Biochemist: The target is an alcohol dehydrogenase-like C-terminal domain-containing protein from Actinomycetes, possibly just one domain of it: MSTETIAGAGMHVPLDQDVDPVLAATLEPIATGTNGARQTGIGAGEGALVTGAGPIGLGAVVELVARGADPIVVSDPSAIRREIALAYGATVAVDPRETDPVAVWRDLAGGKRLHVVEASGARLLSDLIASVPPHTVISVVGANAEPEAIRTMTAVVNNITLKFVCGPVYGETRYEGVWRAYEHLRAGRYDPALMVTAYTGLAGARAAFEALRPRDGATEQVKILILPDLDTDELLTPQQAGFASALHATSS

The starting design is an 85-residue minibinder: GSRALKRLIAILLNQVIDFVQQFIQGSDDDEELEEAIEKAEELFEFNKEFVKKYVKNPGFKFFEDVIELIVETNEFLIEELKEYF

Modelled complex:
């Protein structure tokens, strides 16, 4: 990408006028999810499944919508994450503990090619390989500290592609991924305030990490924003912190 | 601190949360999760000081500098967390 393109996208706006922590804090995970979606090679009208609707999975939804994917199925055990995925443009969102997301995709789009973005980091690859149609591309963006065994015979027989995708940096120019996320933000393709489900101060960092740990596979927060100006060690709702979103306002 | 500095600290500190979440969201081992959280707290404090030093650079003036900072912090976090996990 040329320097001219980067400069044109940024417009050289002074920091005090353009930096909003709510808006800017979403750039990295949106960039990561955008790259995950891009790496599937999906074309307009083709079908997608996003497993995991944390910030990275939501970024994949934003990019998939921008690419004209149809349908977009999202899978996450968390009700709030599914609601936000729908607001970001997913066609349907399912709880994988109750419903097989590949079966739902098949019912909606059975003749279309499937492109998967695995953004949860759960050990889903063996199950996905066993259930997706032949020639599926699985873009793996989610990370897990634990190894996962896969059945190579199943993958070979069905011509499954696993493509491991690291953040917005590798496989692109240094700036392209984050600039794409900024383009999404400036174009209004997602509402960053919907993604931020809780706020806390510096003293609340451990509470934020603990709240993001899965419980029974579900995480009932999406993005927790740490604000140095908040003098608290507790997680505050957007309303309690003085922020509002249409989704959070209707839920209170 | 200035309003701009506090906002940049929030952006970059929240990158640490995003990275740690990628690694712990798929784990169900409480000991591994606790160790990852402790490492993230260390990176949180390091990253906070890194941002303060970076922003005091007299060349740091425009939103393009914020994009570059996000990218450089991402690369740092990848290297730090890669060896941990």
């Amino acid at each position: 990408m040329s320097t001219e393109t980067i400069a044109g996208a940024g417009m050289h706006v002074p920091l005090d006028q353009d930096v909003d922590p709510v808006l800017a804090a979403t750039l990295e995970p949106i960039a990561t999810g955008t790259n995950g979606a891009r790496q599937t090679g999906i074309g307009a009208g083709e079908g997608a499944l996003v497993t995991g609707a944390g910030p990275i999975g939501l970024g994949a939804v934003v990019e998939l919508v921008a690419r004209g994917a149809d349908p977009i199925v999202v899978s996450d055990p968390s009700a709030i994450r599914r609601e936000i995925a729908l607001a970001y443009g997913a066609t349907v969102a399912v709880d994988p503990r109750e419903t097989d997301p590949v079966a739902v995709w098949r019912d909606l789009a059975g003749g279309k090619r499937l492109h998967v973005v695995e953004a949860s980091g759960a050990r889903l690859l063996s199950d996905l390989i066993a259930s997706v149609p032949p020639h599926t591309v699985i873009s793996v963006v989610g990370a897990n500290a634990e190894p996962e065994a896969i059945r190579t015979m199943t993958a070979v027989v069905n011509n499954i592609t696993l493509k491991f995708v690291c953040g917005p940096v590798y496989g692109e120019t240094r700036y392209e991924g984050v600039w794409r996320a900024y383009e999404h933000l400036r174009a209004g393709r997602y509402d960053p305030a919907l993604m931020v489900t809780a706020y806390t101060g510096l003293a609340g960092a451990r509470a934020a990490f603990e709240a993001l740990r899965p419980r029974d596979g579900a995480t009932e927060q999406v993005k927790i924003l740490i604000l140095p100006d908040l003098d608290t060690d507790e997680l505050l709702t957007p309303q309690q912190a003085g922020f509002a979103s249409a989704l959070h306002a209707t839920s209170s | 601190g200035s309003r701009a500095l506090k906002r940049l600290i929030a952006i970059l500190l929240n990158q640490v949360i995003d990275f740690v979440q990628q690694f712990i969201q798929g784990s169900d081992d409480d000991e591994e999760l606790e160790e990852a959280i402790e490492k993230a707290e260390e990176l949180f404090e390091f990253n906070k000081e890194f941002v303060k030093k970076y922003v005091k650079n007299p060349g740091f003036k425009f939103f393009e500098d914020v994009i570059e900072l996000i990218v450089e912090t991402n690369e740092f976090l990848i290297e730090e967390l890669k060896e941990y996990f």

How does it sit?

Structural biologist: All the structures and outcomes here are computed predictions, untested by experiment. The binder uses three helices. The first runs along the target's K223 to I226 strand, the second lies against target L202, R206 and F209, and the third reaches from target H12 and L15 across to V178 and V169.

Biochemist: What does G26N do? That binder loop glycine has no stable contact with the target.

Structural biologist: It is predicted to strengthen binding, and enters the working design. The asparagine hydrogen-bonds to the backbone of target G121 and rests against A122, so it probably ties two loops together.

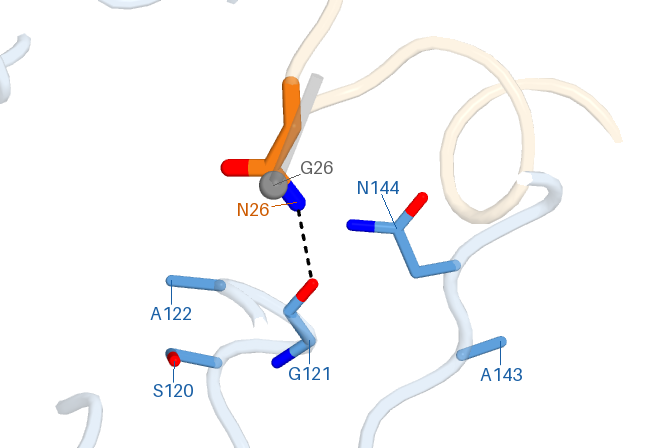
G26N near target S120, G121 and A122, with the old side chain gray, the new one orange and target residues blue. Only one of the repeated predictions is pictured each time, with dashes for its possible hydrogen bonds; some don't hold up in repeat predictions, and the text doesn't count them.

Biochemist: Binder N14 lies against target L225 and I226, hydrogen-bonding to the I226 backbone. How does N14E fare?

Structural biologist: The modelled interface deteriorates, so N14 stays. Glutamate keeps the backbone bond, touches target A25 and forms a salt bridge with K223, but no longer packs against I226. Binder I24 also loses target F209. The salt bridge may not repay the cost of partly burying a charge.

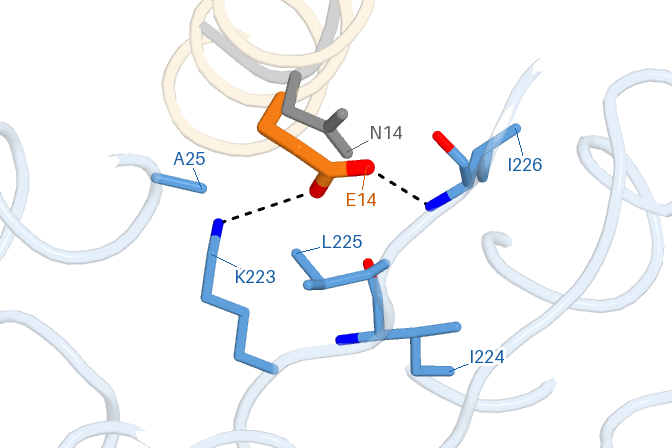
N14E beside target A25, K223, L225 and I226.

Biochemist: And F63I with E75D? Binder F63 touches target L15, A24 and Y182, while E75 pairs with target R174.

Structural biologist: Predicted binding is essentially unchanged, and neither is kept. Isoleucine meets target V13, W179 and Y182, with a backbone hydrogen bond to V13, and aspartate preserves the R174 salt bridge. One set of hydrophobic contacts seems to replace another.

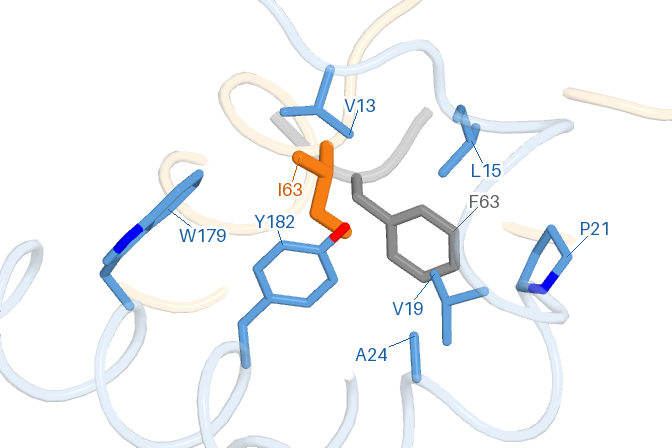
F63I among target V13, L15, A24, W179 and Y182.

Biochemist: Binder D29 only grazes target R213, whereas I37 sits against target R206 and F209. What about D29S with I37D?

Structural biologist: That design is predicted to weaken binding greatly and is dropped. Serine remains peripheral. Aspartate pairs with R206 and still touches F209, but the binder's third helix loses packing against target L15 and E28. A charge beside the F209 ring is the likelier culprit, though the substitutions aren't separated.

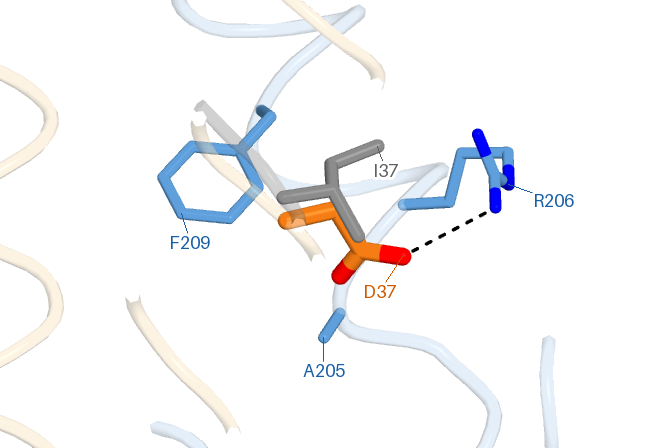
I37D next to target A205, R206 and F209.

Biochemist: What happens with I11F and Q21I? In the working design, I11 touches target A25, and Q21 touches target F209 and L212.

Structural biologist: They are predicted to diminish binding, so both are left out. Phenylalanine adds target A24, isoleucine keeps the glutamine's neighbours, and binder N74 loses its packing against target E28. These small changes don't clearly explain the decline.

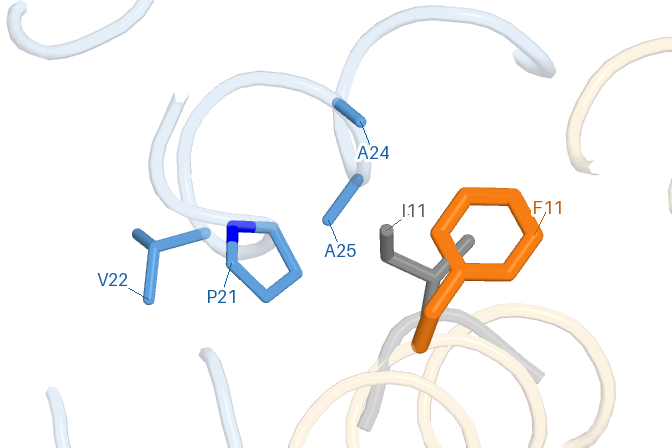
I11F near target P21, A24 and A25.

Biochemist: Take L13Q with I67Y. Binder L13 nestles among target L202, I226 and P228, and binder I67 meets target V178 and W179.

Structural biologist: The modelled interface deteriorates sharply, and the pair is discarded. The binder can't be placed reliably, so I can't describe new contacts. A polar amide in one hydrophobic patch or a bulky ring in the other could be responsible.

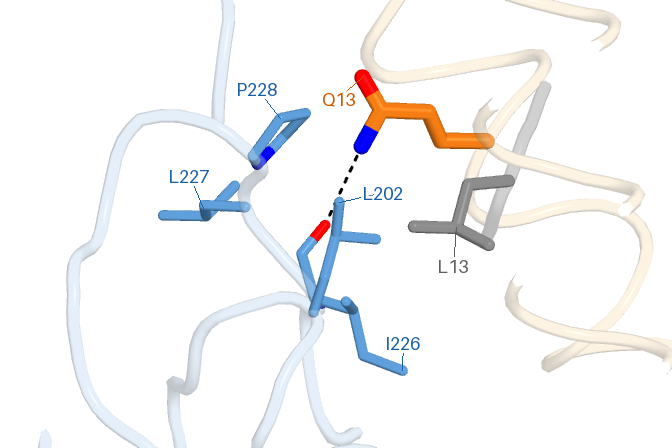
L13Q with target L202, I226 and P228.

Biochemist: How about Q22P with E64Y? Binder Q22 skims target I56 and A143, while E64 touches target M11 and hydrogen-bonds to H12.

Structural biologist: This pair is predicted to weaken binding and isn't adopted. The binder shifts, with proline against A143 and tyrosine only brushing target V13, P14 and L15. Losing the H12 bond may matter, as may putting proline in a helix.

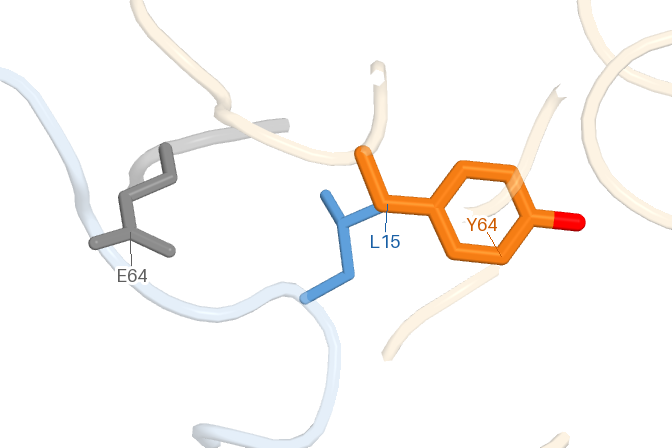
E64Y near target L15, with the old binder laid onto the new pose.

Biochemist: Binder L33 lies across target F209, E210 and R213. What does L33W do?

Structural biologist: The modelled interface holds about level, so leucine remains. Tryptophan keeps F209 and R213 and trades E210 for target P214. Contacts elsewhere come and go, suggesting that the extra bulk is accommodated without net benefit.

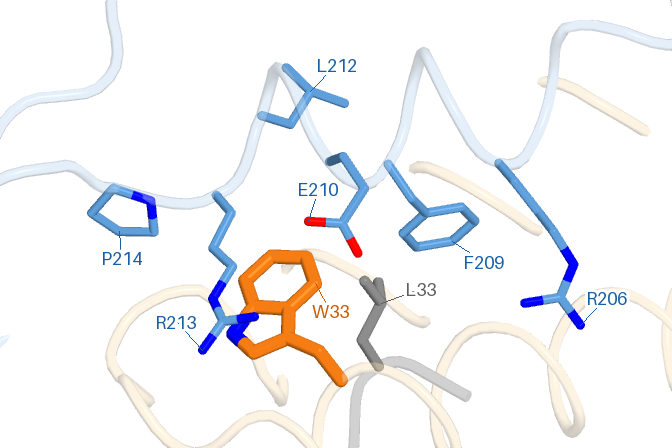
L33W beside target F209, E210, R213 and P214.

Biochemist: And L33E at that same site, together with Q25T? Binder Q25 hydrogen-bonds to the backbone of target S120 and A143.

Structural biologist: Together they are predicted to diminish binding, and neither carries forward. The pose moves, and threonine touches target P214 instead of making those bonds. Glutamate pairs with target R213 but leaves F209, while binder D30 loses its own R213 salt bridge. The design seems to swap one ion pair for another while giving up packing and hydrogen bonds.

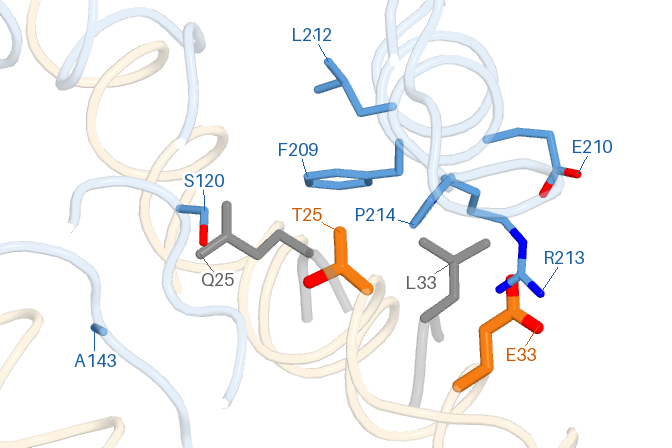
L33E and Q25T with target S120, A143, F209, R213 and P214.

Biochemist: What about L33K with N74S? Binder N74 rests against target E28.

Structural biologist: The modelled interface deteriorates, leaving the working design as it is. Lysine loses the leucine's packing and puts a positive charge near target R213, and serine touches target P168 instead of E28. Either could hurt, but both charged replacements at 33 lose target F209, whereas the tolerated tryptophan keeps it.

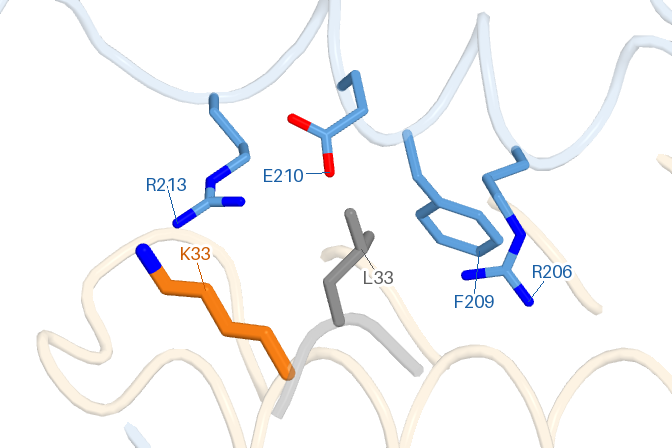
L33K near target F209, E210 and R213.

Biochemist: Binder A40 touches target F209, and binder N47 has no lasting target contact. How do A40I and N47I fare?

Structural biologist: They are predicted to boost binding, and both join the working design. I40 still meets F209, I47 makes no consistent contact, and binder F44 gains target P228. Fuller packing against F209 is plausible, but so is an indirect effect of I47 within the binder.

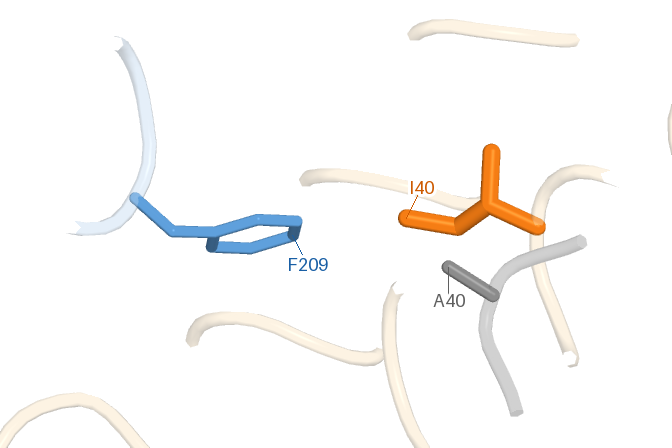
A40I beside target F209.

Biochemist: Binder L13 now touches target I226 and P228. What does L13I do alone?

Structural biologist: It is predicted to weaken binding, so this design is set aside. Isoleucine keeps I226 but loses P228, and contacts with target V22 and R213 drop away elsewhere. Branching nearer the backbone may fit less well in this pose.

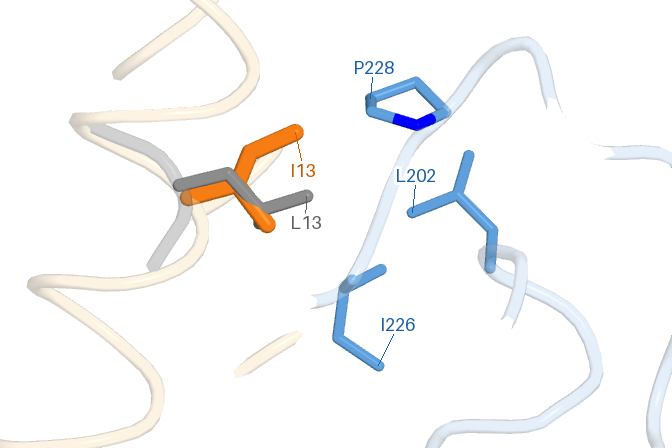
L13I among target L202, I226 and P228.

Biochemist: And D18E with I40L? Binder D18 forms a salt bridge with target K223, and I40 lies against target F209.

Structural biologist: The modelled interface deteriorates markedly, so D18 and I40 stay. Glutamate retains the bridge and reaches target P29 and P55. Leucine still touches F209, but binder Q21 no longer does. Both substitutions preserve chemical character, so length or shape probably matters, though I can't say at which position.

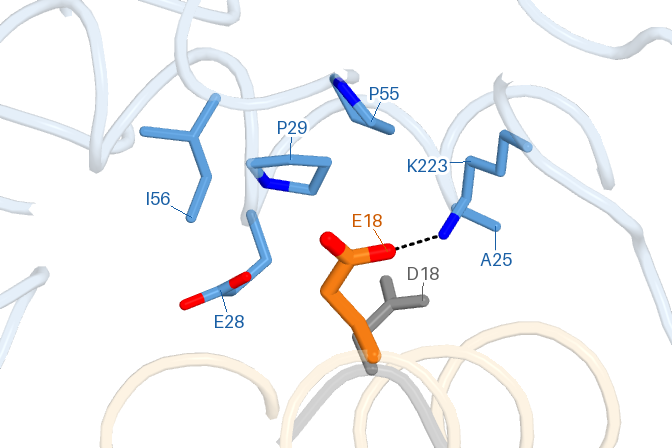
D18E near target P29, P55 and K223.

Biochemist: Suppose L13I comes with I17F. Binder L13 still meets target I226 and P228, and I17 touches target F209 and I226.

Structural biologist: That combination is predicted to strengthen binding and becomes the working design. The pose shifts, with phenylalanine spanning target A208, F209, L212 and I226, and I13 meeting target L202 and I226. Binder R3 gains a salt bridge to the target's D18. Since L13I alone is unfavorable, the gain points to I17F, whose ring probably fills this hydrophobic patch better. Whether I13 helps alongside it is unresolved.

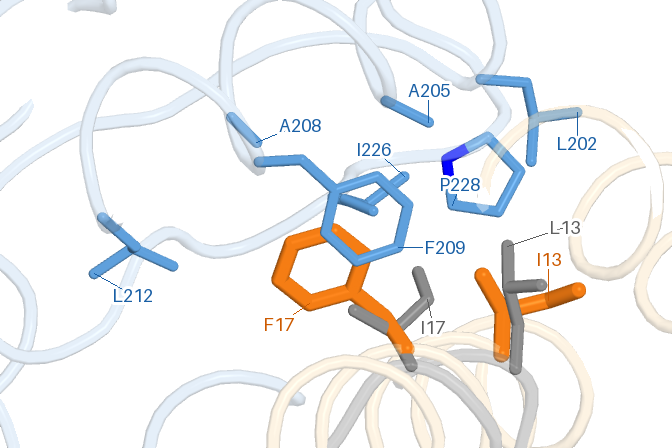
I17F and L13I with target L202, A208, F209, L212 and I226.

Biochemist: What about Q15R with I37L? Binder Q15 touches target E28, and I37 still sits against target R206 and F209.

Structural biologist: They are predicted to diminish binding substantially, and neither is retained. Arginine forms a salt bridge with E28, and leucine adds target A205. However, binder I70 loses target L27 and E28, and binder E68 loses its packing against target Y175. Arginine may disturb the third helix, although leucine could also contribute.

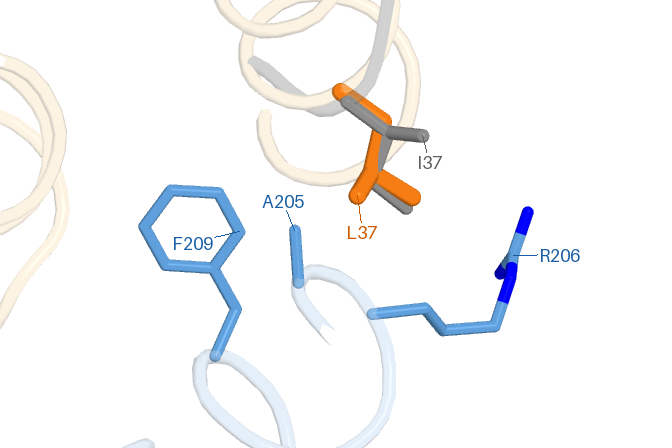
I37L beside target A205, R206 and F209.

Biochemist: Which design comes out best overall?

Structural biologist: The one carrying L13I, I17F, G26N, A40I and N47I. Its interface is confidently modelled, and its predicted binding is far stronger than at the start: GSRALKRLIAILINQVFDFVQQFIQNSDDDEELEEAIEKIEELFEFIKEFVKKYVKNPGFKFFEDVIELIVETNEFLIEELKEYF

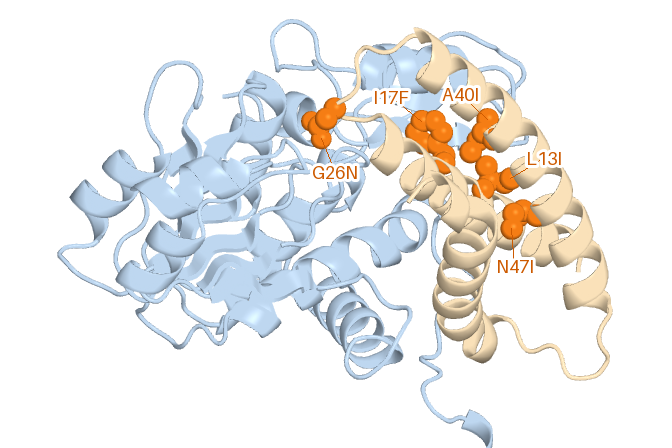
The final complex, with the target pale blue, the binder pale orange and side chains that differ from the start as orange spheres.

Biochemist: So what does this target want from a binder?

Structural biologist: The predictions favor hydrophobic coverage of target F209 and the neighbouring L202, L212 and I226. On the binder, that means an aromatic ring at 17, an aliphatic residue at 13, isoleucines at 37 and 40, and leucine or tryptophan at 33. Support for I40 is shared with I47, which makes no steady contact. On the third helix, I67, I70 and V71 cover the patch around target Y175 and V178.

Around that core, they favor neutral amides at binder 14, 25 and 26 that hydrogen-bond to the target backbone, aspartate at 18 facing target K223, and an acid at 75 facing target R174.

They disfavor glutamate at binder 14. From paired substitutions only, they also argue against charges at 33 or 37, glutamine at 13, proline at 22, and even the conservative replacements at 18, 37 and 40. A new salt bridge is a poor guide here: several designs gain one, lose packing and are predicted to bind more weakly.